Researcher: This site asks two different things of a binder. An exposed strand edge offers backbone groups that want hydrogen-bonding partners, while beside it lies a greasy surface of small aliphatic residues and phenylalanines, with lysines, arginines and a glutamate around it. A binder has to pair with the strand and also fill the greasy part without crowding it. The target is a DUF4442 domain-containing protein from Thalassomonas, and the binder is a 64-residue miniprotein.

Target: MSAHSAKQPLTDKPIQTIKANSTAKLVNRLARLPAPFNNKLLSFVVGFKVPYVSTTGVRIRHLDHQRADFFIKNKRKSRNHLGGVHAVAAALLAESATGLLIAMNVPDTSVAVIKTMTFNFAKRQQGDMRAEASLTPEQIADIRGSEKGETLVKVALTDGTGREPIICEMLWAWVPKKRPQSPSE

Starting binder: SDELDELFPYGKQITSEIEGGFFQAPLLLLKEAAKQTKNPKLKKELQKEYKSLAKAAKEFEKMQ

The two are predicted to dock like this:
Amino acid sequence: MSAHSAKQPLTDKPIQTIKANSTAKLVNRLARLPAPFNNKLLSFVVGFKVPYVSTTGVRIRHLDHQRADFFIKNKRKSRNHLGGVHAVAAALLAESATGLLIAMNVPDTSVAVIKTMTFNFAKRQQGDMRAEASLTPEQIADIRGSEKGETLVKVALTDGTGREPIICEMLWAWVPKKRPQSPSE
Amino acid sequence: SDELDELFPYGKQITSEIEGGFFQAPLLLLKEAAKQTKNPKLKKELQKEYKSLAKAAKEFEKMQ
Repeated sequence: MSAHSAKQPLTDKPIQTIKANSTAKLVNRLARLPAPFNNKLLSFVVGFKVPYVSTTGVRIRHLDHQRADFFIKNKRKSRNHLGGVHAVAAALLAESATGLLIAMNVPDTSVAVIKTMTFNFAKRQQGDMRAEASLTPEQIADIRGSEKGETLVKVALTDGTGREPIICEMLWAWVPKKRPQSPSE
Repeated sequence: SDELDELFPYGKQITSEIEGGFFQAPLLLLKEAAKQTKNPKLKKELQKEYKSLAKAAKEFEKMQ
């Protein structure tokens, strides 16, 4: 791990030599920018495509084919947004991290959907929330090699004290896309 | 503390089997919170948030 840089260099990543889907192409384009600007711009672009997420303050610290590291600050302002309900914001964070991670890998002919999710409320959440999601190389090969399937995307939700207040399981599936809508061309 | 934090007490487990795109986890918890609260003003606010997020989820699915 480079002691000089907190972020991994984006050169020579083995996954970047694999045929990238539409999501990965966008993420990889933004990753060419110098840190930390690449992560800030990626968070802004994702927030533009998913506007409700940007209003909750979800930030991307890292996203590649193997890992997603997302963050949300515990802000006390605005109880009318998802960020004002701590459990709901944590759920959004876990879903966003696991969902975007699987979206980095699914074929463009498929779409990711949640199949099963479980939340166990183990401790009081304190401070900011972080979601760290990962896929093994075997999971990535399965996702990339088939138009359909399912996989449990590993995710850890930790708070500002380093504890895991909510134990979350996210089973994602990918399925073939429906044909494009008929009349609009 | 906040009424909202008390709606998800220690030891509570929520499991859902659905086939949906993004936003399903926050929608599930918003719906559960709205069901549990005894405060009618808070219930209305949670239902408003639910409808807003559900609309955003449908718009996001169209972009996929």

How does the starting binder meet that surface?

Modeller: Its first strand, binder residues 11 to 16, pairs backbone to backbone with target Met117, Phe119 and Phe121. The loop after it continues the pairing at target Lys115 and Ile114. Binder Phe23, Ala25, Pro26 and Leu29 then cover the target helix carrying Ala87, Val88, Ala91, Leu92 and Glu95. All of this, the outcomes included, is a structure prediction model's opinion of the interface; nothing here is measured at the bench.

Researcher: This binder is the first template. One candidate combines glycine 20 to isoleucine, phenylalanine 23 to valine and glutamate 49 to phenylalanine. Gly20 pairs with target Ile114 through its backbone, Phe23 sits on Val50 and Leu92, and Glu49, on the third helix, hydrogen-bonds to Tyr52 and rests on His81. What happens?

Modeller: The candidate is expected to hurt badly, so the template stays. The model no longer places the binder with any confidence, which leaves no new contacts to read. One inference is that valine is too small to replace phenylalanine's broad aromatic face, but three edits arrive together and none can be singled out.

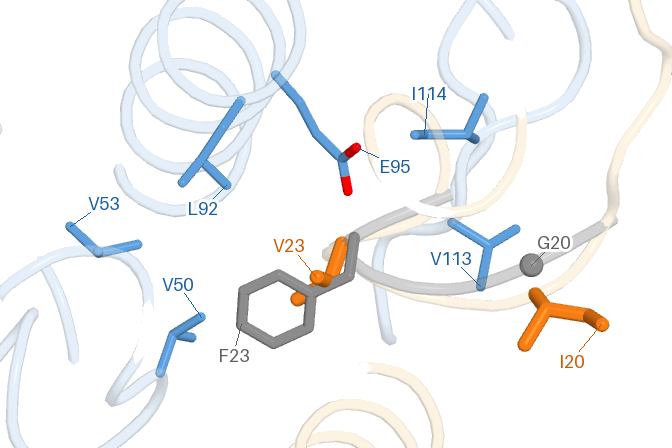
Phenylalanine 23 to valine and glycine 20 to isoleucine, near target Val50, Leu92, Glu95 and Ile114; the old side chains are gray, the new ones orange and the target's residues blue. Dashes in these pictures mark polar contacts in a single prediction; the text counts only contacts that most of the models share.

Researcher: Consider glutamate 17 to lysine with proline 26 to arginine. Glu17 is on the strand, only grazing target Lys115 and Thr116. Pro26, at the start of the second helix, sits against Leu92.

Modeller: That pair is also expected to hurt badly, and the template is unchanged. Again the predicted placement falls apart. Pro26 is compact and lies on a greasy residue, so a long, charged arginine probably fits poorly there. The lysine comes with it, however, and the pair doesn't separate the two.

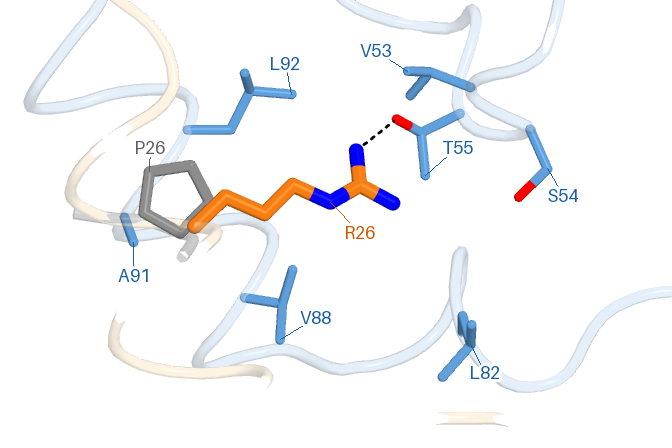
Proline 26 to arginine, with target Leu82, Val88, Ala91 and Leu92 nearby.

Researcher: What about aspartate 2 to asparagine, leucine 29 to methionine and glutamate 45 to glutamine? Leu29 faces target Ala87, Val88 and Ala91 from the second helix, while Asp2 and Glu45 have no steady contact.

Modeller: Together they are expected to help, and all three edits enter the template. Met29 keeps Ala87 and Val88, gives up Ala91 and reaches Phe119 and Phe121. Asn2 still touches nothing steadily, and Gln45 only grazes His81. Elsewhere, Lys12 loses its packing on Phe121 and Glu49 its hydrogen bond to Tyr52. Methionine's long, flexible, greasy side chain may suit the two phenylalanines, though the trio shares the credit.

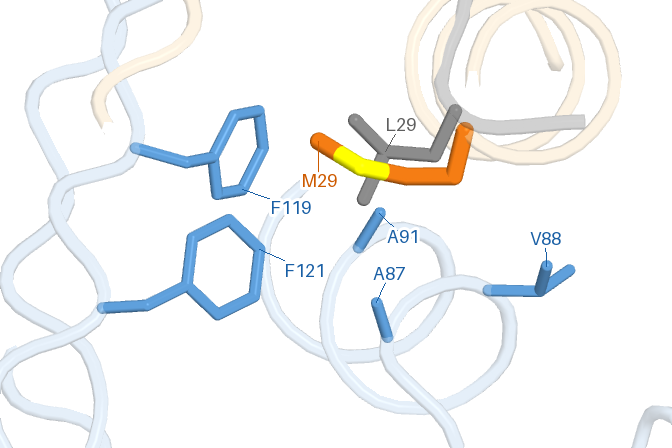
Leucine 29 to methionine, facing target Ala87, Val88, Ala91, Phe119 and Phe121.

Researcher: With that template, try lysine 12 to serine and glutamine 64 to methionine. Lys12 pairs with target Phe121 through its backbone; Gln64, at the chain's end, lightly touches Val111 and Lys177.

Modeller: This candidate is expected to hurt, and neither edit is kept. Oddly, the contact list looks richer. Ser12 retains the backbone pairing, Met64 packs against Val111 and gains a backbone hydrogen bond to Lys177, Gln24 reaches Ile114 and Met63 reaches Lys49. The contacts don't explain the loss, a reminder that more contacts need not mean a better prediction.

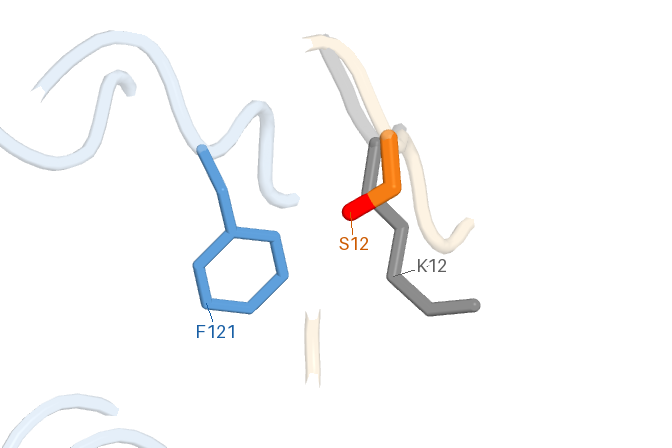
Lysine 12 to serine, beside target Phe121.

Researcher: Another candidate returns asparagine 2 to aspartate and adds glutamate 17 to serine and glutamate 49 to glutamine. In this template Glu17 packs on target Thr116 and Glu49 on Leu82.

Modeller: It is expected neither to help nor to hurt, so the template stands. Asp2 brushes His86 and Arg124, Ser17 lightly touches Lys115 and Thr116, and Gln49 does the same with His81 and Gly83. These positions make only slight contacts with either residue, which probably makes them forgiving. The result also hints that asparagine 2 adds little to the template.

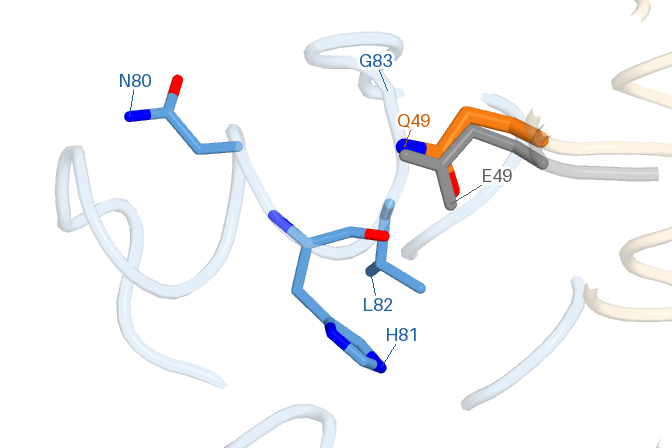
Glutamate 49 to glutamine, near target His81, Leu82 and Gly83.

Researcher: Now lysine 12 to isoleucine with alanine 25 to valine. Ala25 starts the second helix, tucked among target Ala91, Glu95, Met117 and Phe119, with its backbone hydrogen-bonded to Glu95.

Modeller: The pair is expected to hurt badly and is dropped. No trustworthy placement survives, so the old contacts are the only guide. Ala25 is small and has target residues on several sides, and even valine's modest extra bulk may be too much. Isoleucine 12 could share the blame, since serine at that position also belongs to a losing pair.

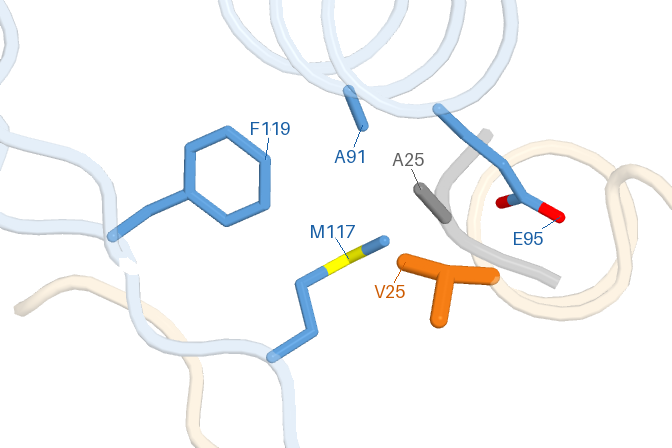
Alanine 25 to valine, among target Ala91, Glu95, Met117 and Phe119.

Researcher: Take glycine 20 to serine, a much smaller change than isoleucine, together with proline 26 to tyrosine, which is aromatic rather than charged.

Modeller: Even so, the candidate is expected to hurt badly, and the template keeps Gly20 and Pro26. The binder's placement is lost once more. Gly20 pairs with Ile114 through its backbone and Pro26 covers Leu92, so added size at either point is a plausible cause. Both positions now appear twice in failed candidates, but always with other edits.

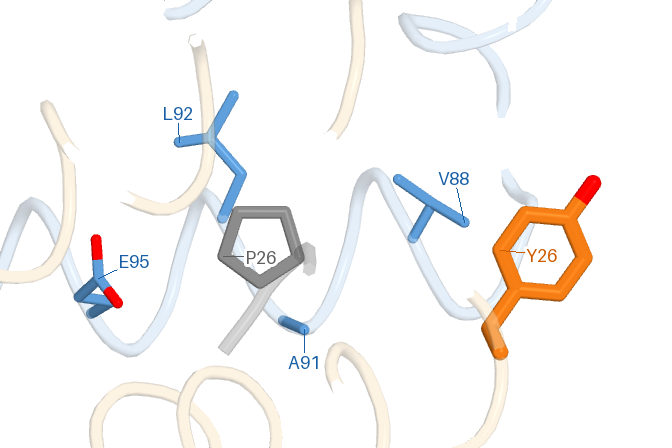
Proline 26 to tyrosine, laid onto the earlier design's pose, near target Val88, Ala91, Leu92 and Glu95.

Researcher: How about tyrosine 10 to glutamate and leucine 42 to phenylalanine? Tyr10 lies in the loop before the strand, against target Ala122 and Lys123. Leu42, on the third helix, has no steady target contact.

Modeller: These edits are expected to help, and both join the template. Glu10 keeps Ala122 but no longer packs on Lys123, and Phe42 stays clear of the target. The acid does bring negative charge near Lys123 and Arg124, yet no salt bridge from it appears, so the contacts leave the gain unexplained.

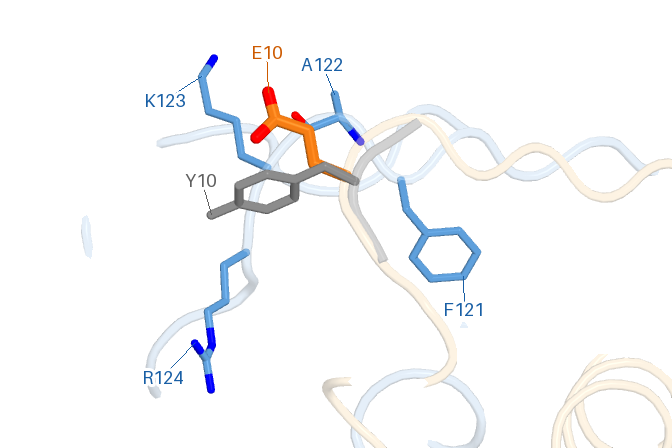
Tyrosine 10 to glutamate, near target Phe121, Ala122, Lys123 and Arg124.

Researcher: Back on the strand, test serine 16 to glycine and glutamate 17 to arginine. Ser16 pairs with target Met117 through its backbone and also packs on it; Glu17 lies on Thr116.

Modeller: Little change is expected, and the template remains as it is. Gly16 keeps the backbone pairing but loses the packing, Arg17 still rests on Thr116, and neighbouring Thr15 loses its hydrogen bond to Thr118. The surviving backbone pairing probably matters more than the side chain at 16. Arginine's tolerance at 17 also makes positive charge an unlikely culprit in the earlier lysine candidate.

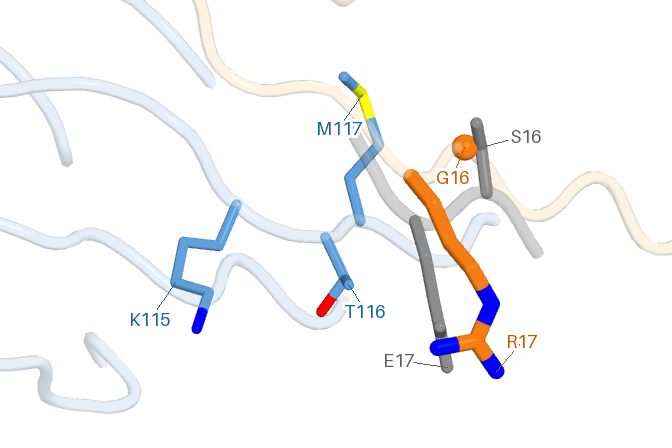
Serine 16 to glycine and glutamate 17 to arginine, along target Lys115, Thr116 and Met117.

Researcher: Then phenylalanine 8 to tyrosine with isoleucine 18 to tryptophan. Phe8 packs on target Ala87 and Phe121, and Ile18, just past the strand, packs on Met117 while its backbone pairs with Lys115.

Modeller: This one is expected to hurt badly, so neither edit survives. Tyr8 holds both of its contacts. Trp18 keeps the backbone pairing but leaves Met117, and farther off Phe22 loses Gly99 and Phe23 loses Val50, while Pro26 gains Ala91. Tryptophan's bulk may disturb this loop, though tyrosine 8 isn't cleared.

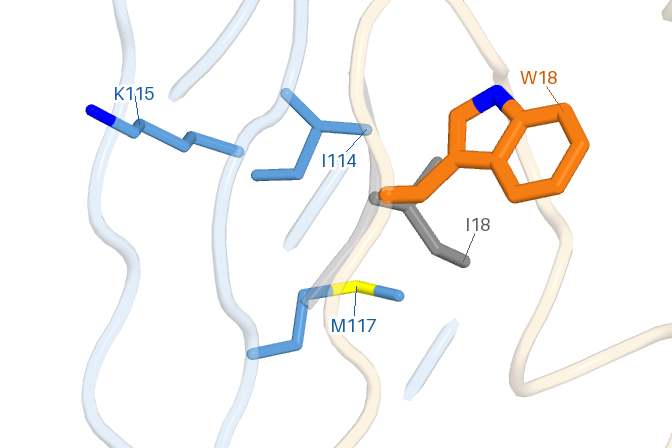
Isoleucine 18 to tryptophan, near target Ile114, Lys115 and Met117.

Researcher: The same position can go smaller: isoleucine 18 to threonine, paired with leucine 30 to tyrosine. Leu30 sits on the second helix against target Leu82 and Val88.

Modeller: The candidate is expected to help, and the template takes both edits. Thr18 keeps the backbone pairing with Lys115 and trades Met117 for Ile114. Tyr30 stays on Val88 and leaves Leu82. Several contacts vanish elsewhere: Met29 with Phe121, Glu49 with His81 and Phe60 with Val50. A compact side chain at 18 may suit the loop better than a bulky one, but the two edits aren't separated.

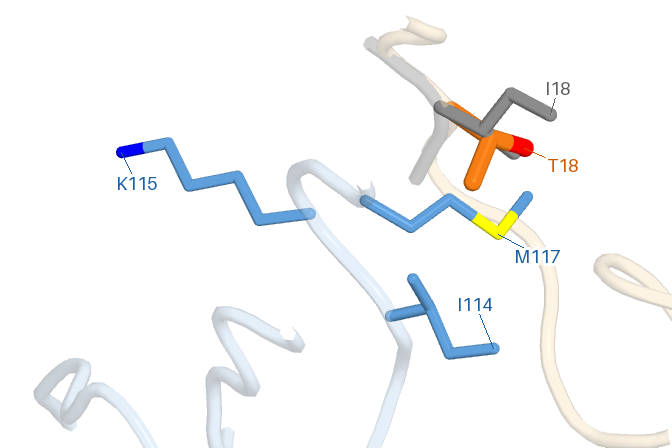
Isoleucine 18 to threonine, near target Ile114, Lys115 and Met117.

Researcher: Does the new template accept glutamate 10 to valine and phenylalanine 23 to tyrosine? Phe23 now packs on target Phe48 and Leu92, with its backbone bonded to Glu95.

Modeller: It does, in the sense that no real change is expected; the template is kept. Tyr23 holds the Glu95 bond, moves its packing to Val50 and Tyr52, and adds a side-chain hydrogen bond to the backbone of Tyr52. Tyr30 also bonds to Tyr52, and Val10 touches Lys123 as well as Ala122. Against that, Asp5 loses its salt bridge with Arg124, Leu4 leaves His86 and Gln13 leaves Thr118. Gains and losses may simply cancel.

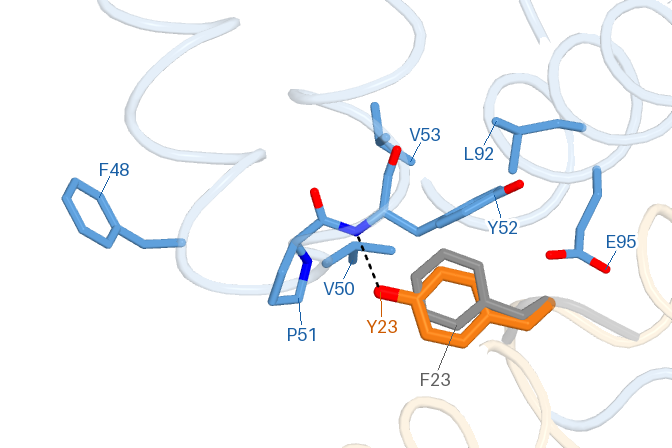
Phenylalanine 23 to tyrosine, near target Phe48, Val50, Tyr52, Leu92 and Glu95.

Researcher: Next, serine 16 to alanine, tyrosine 30 to phenylalanine and glutamate 49 to glutamine, three modest changes on the strand, second helix and third helix.

Modeller: The trio is expected to leave things about level, so the template doesn't move. Ala16 keeps both the pairing and the packing at Met117, Phe30 stays on Val88, and Gln49 grazes His81 just as glutamate does. Leu4 swaps His86 for Val85, and Gln13 loses Asn120. Since Phe30 holds the same contact, tyrosine's hydroxyl is probably not essential.

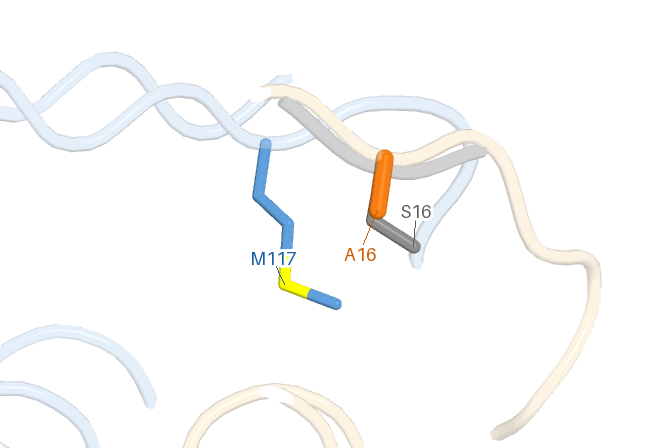
Serine 16 to alanine, beside target Met117.

Researcher: Keep tyrosine 30 to phenylalanine, but combine it with isoleucine 14 to histidine. Ile14 is mid-strand, paired with target Phe119 through its backbone and packed on Phe121.

Modeller: That combination is expected to hurt badly, and the template stays put. His14 preserves the backbone pairing but loses Phe121; Phe30 remains on Val88, and Leu4 lets go of His86. Because phenylalanine 30 also sits in a candidate that comes out level, suspicion falls on histidine, whose polar ring is likely a poor stand-in for greasy isoleucine.

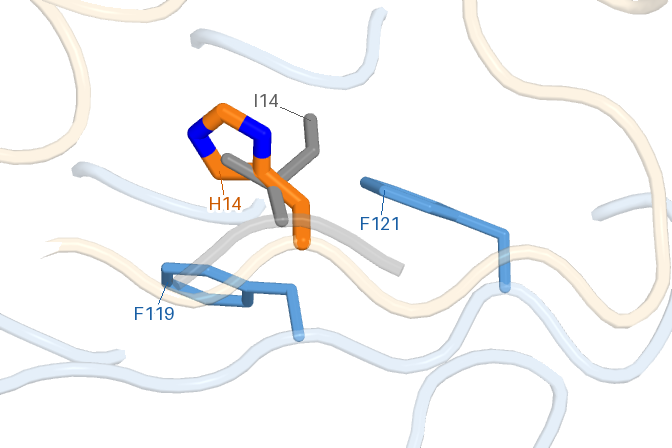
Isoleucine 14 to histidine, near target Phe119 and Phe121.

Researcher: And phenylalanine 8 to tyrosine with phenylalanine 23 to tryptophan?

Modeller: The pair is expected to hurt, though less severely, and isn't adopted. Tyr8 again keeps Ala87 and Phe121. Trp23 retains the backbone bond to Glu95 but exchanges Phe48 and Leu92 for Val50. Asp5 loses its salt bridge with Arg124, Gln13 leaves Asn120 and Ile14 leaves Phe121. Tryptophan may be too large for a place that takes phenylalanine or tyrosine, but tyrosine 8 remains a possible contributor.

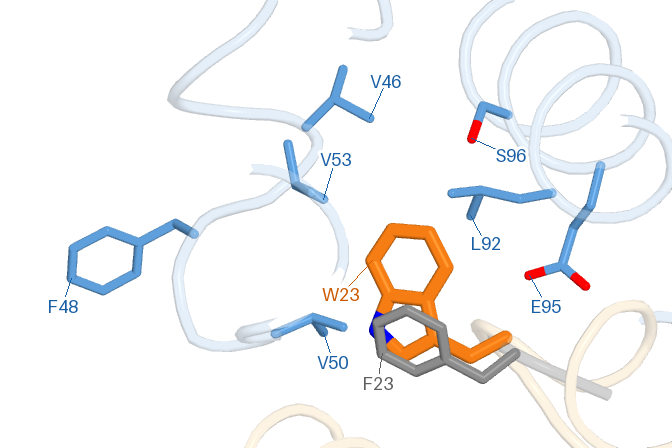
Phenylalanine 23 to tryptophan, near target Phe48, Val50, Leu92 and Glu95.

Researcher: So which design stands at the end?

Modeller: The template that gained threonine 18 and tyrosine 30 is the overall best, and it is predicted to be far better than the start. It carries seven edits: asparagine 2, glutamate 10, threonine 18, methionine 29, tyrosine 30, phenylalanine 42 and glutamine 45.

Final binder: SNELDELFPEGKQITSETEGGFFQAPLLMYKEAAKQTKNPKFKKQLQKEYKSLAKAAKEFEKMQ

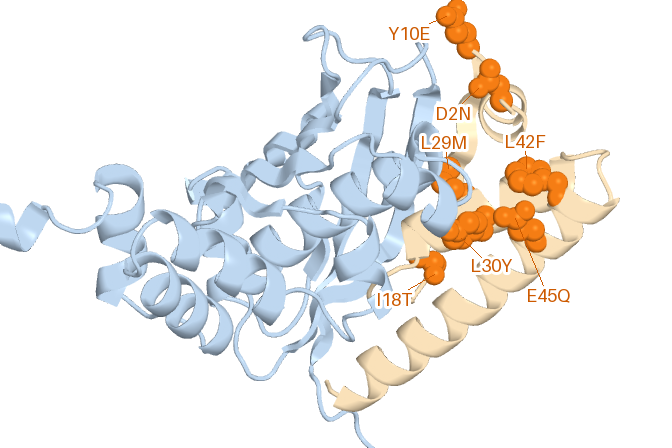
The whole final complex, with the target pale blue, the binder pale orange and the side chains that differ from the start shown as orange spheres.

Researcher: What does this target want from a binder?

Modeller: The predictions favor a strand that pairs with target Met117, Phe119 and Phe121, then a loop that continues to Lys115 and Ile114. Within it, position 14 wants a greasy side chain against Phe121, while 16 accepts serine, alanine or glycine as long as the backbone pairing holds. Lys12 is best left alone, although both replacements are tested only in pairs.

Where the binder meets the target helix, size seems to decide. Position 23 wants a phenylalanine or tyrosine; valine and tryptophan both appear in losing candidates. Alanine at 25 and proline at 26 look best kept compact, and glycine at 20 best kept bare, though none of these is tested alone. Methionine at 29 and an aromatic at 30 suit the greasy patch around Val88, and threonine at 18 looks safer than tryptophan.

Positions 17 and 49 are forgiving of polar replacements, so they offer little to gain. What to avoid is added bulk at the tight points and polarity against Phe121. Counting contacts is a weak guide too, since one candidate gains several and is still expected to hurt.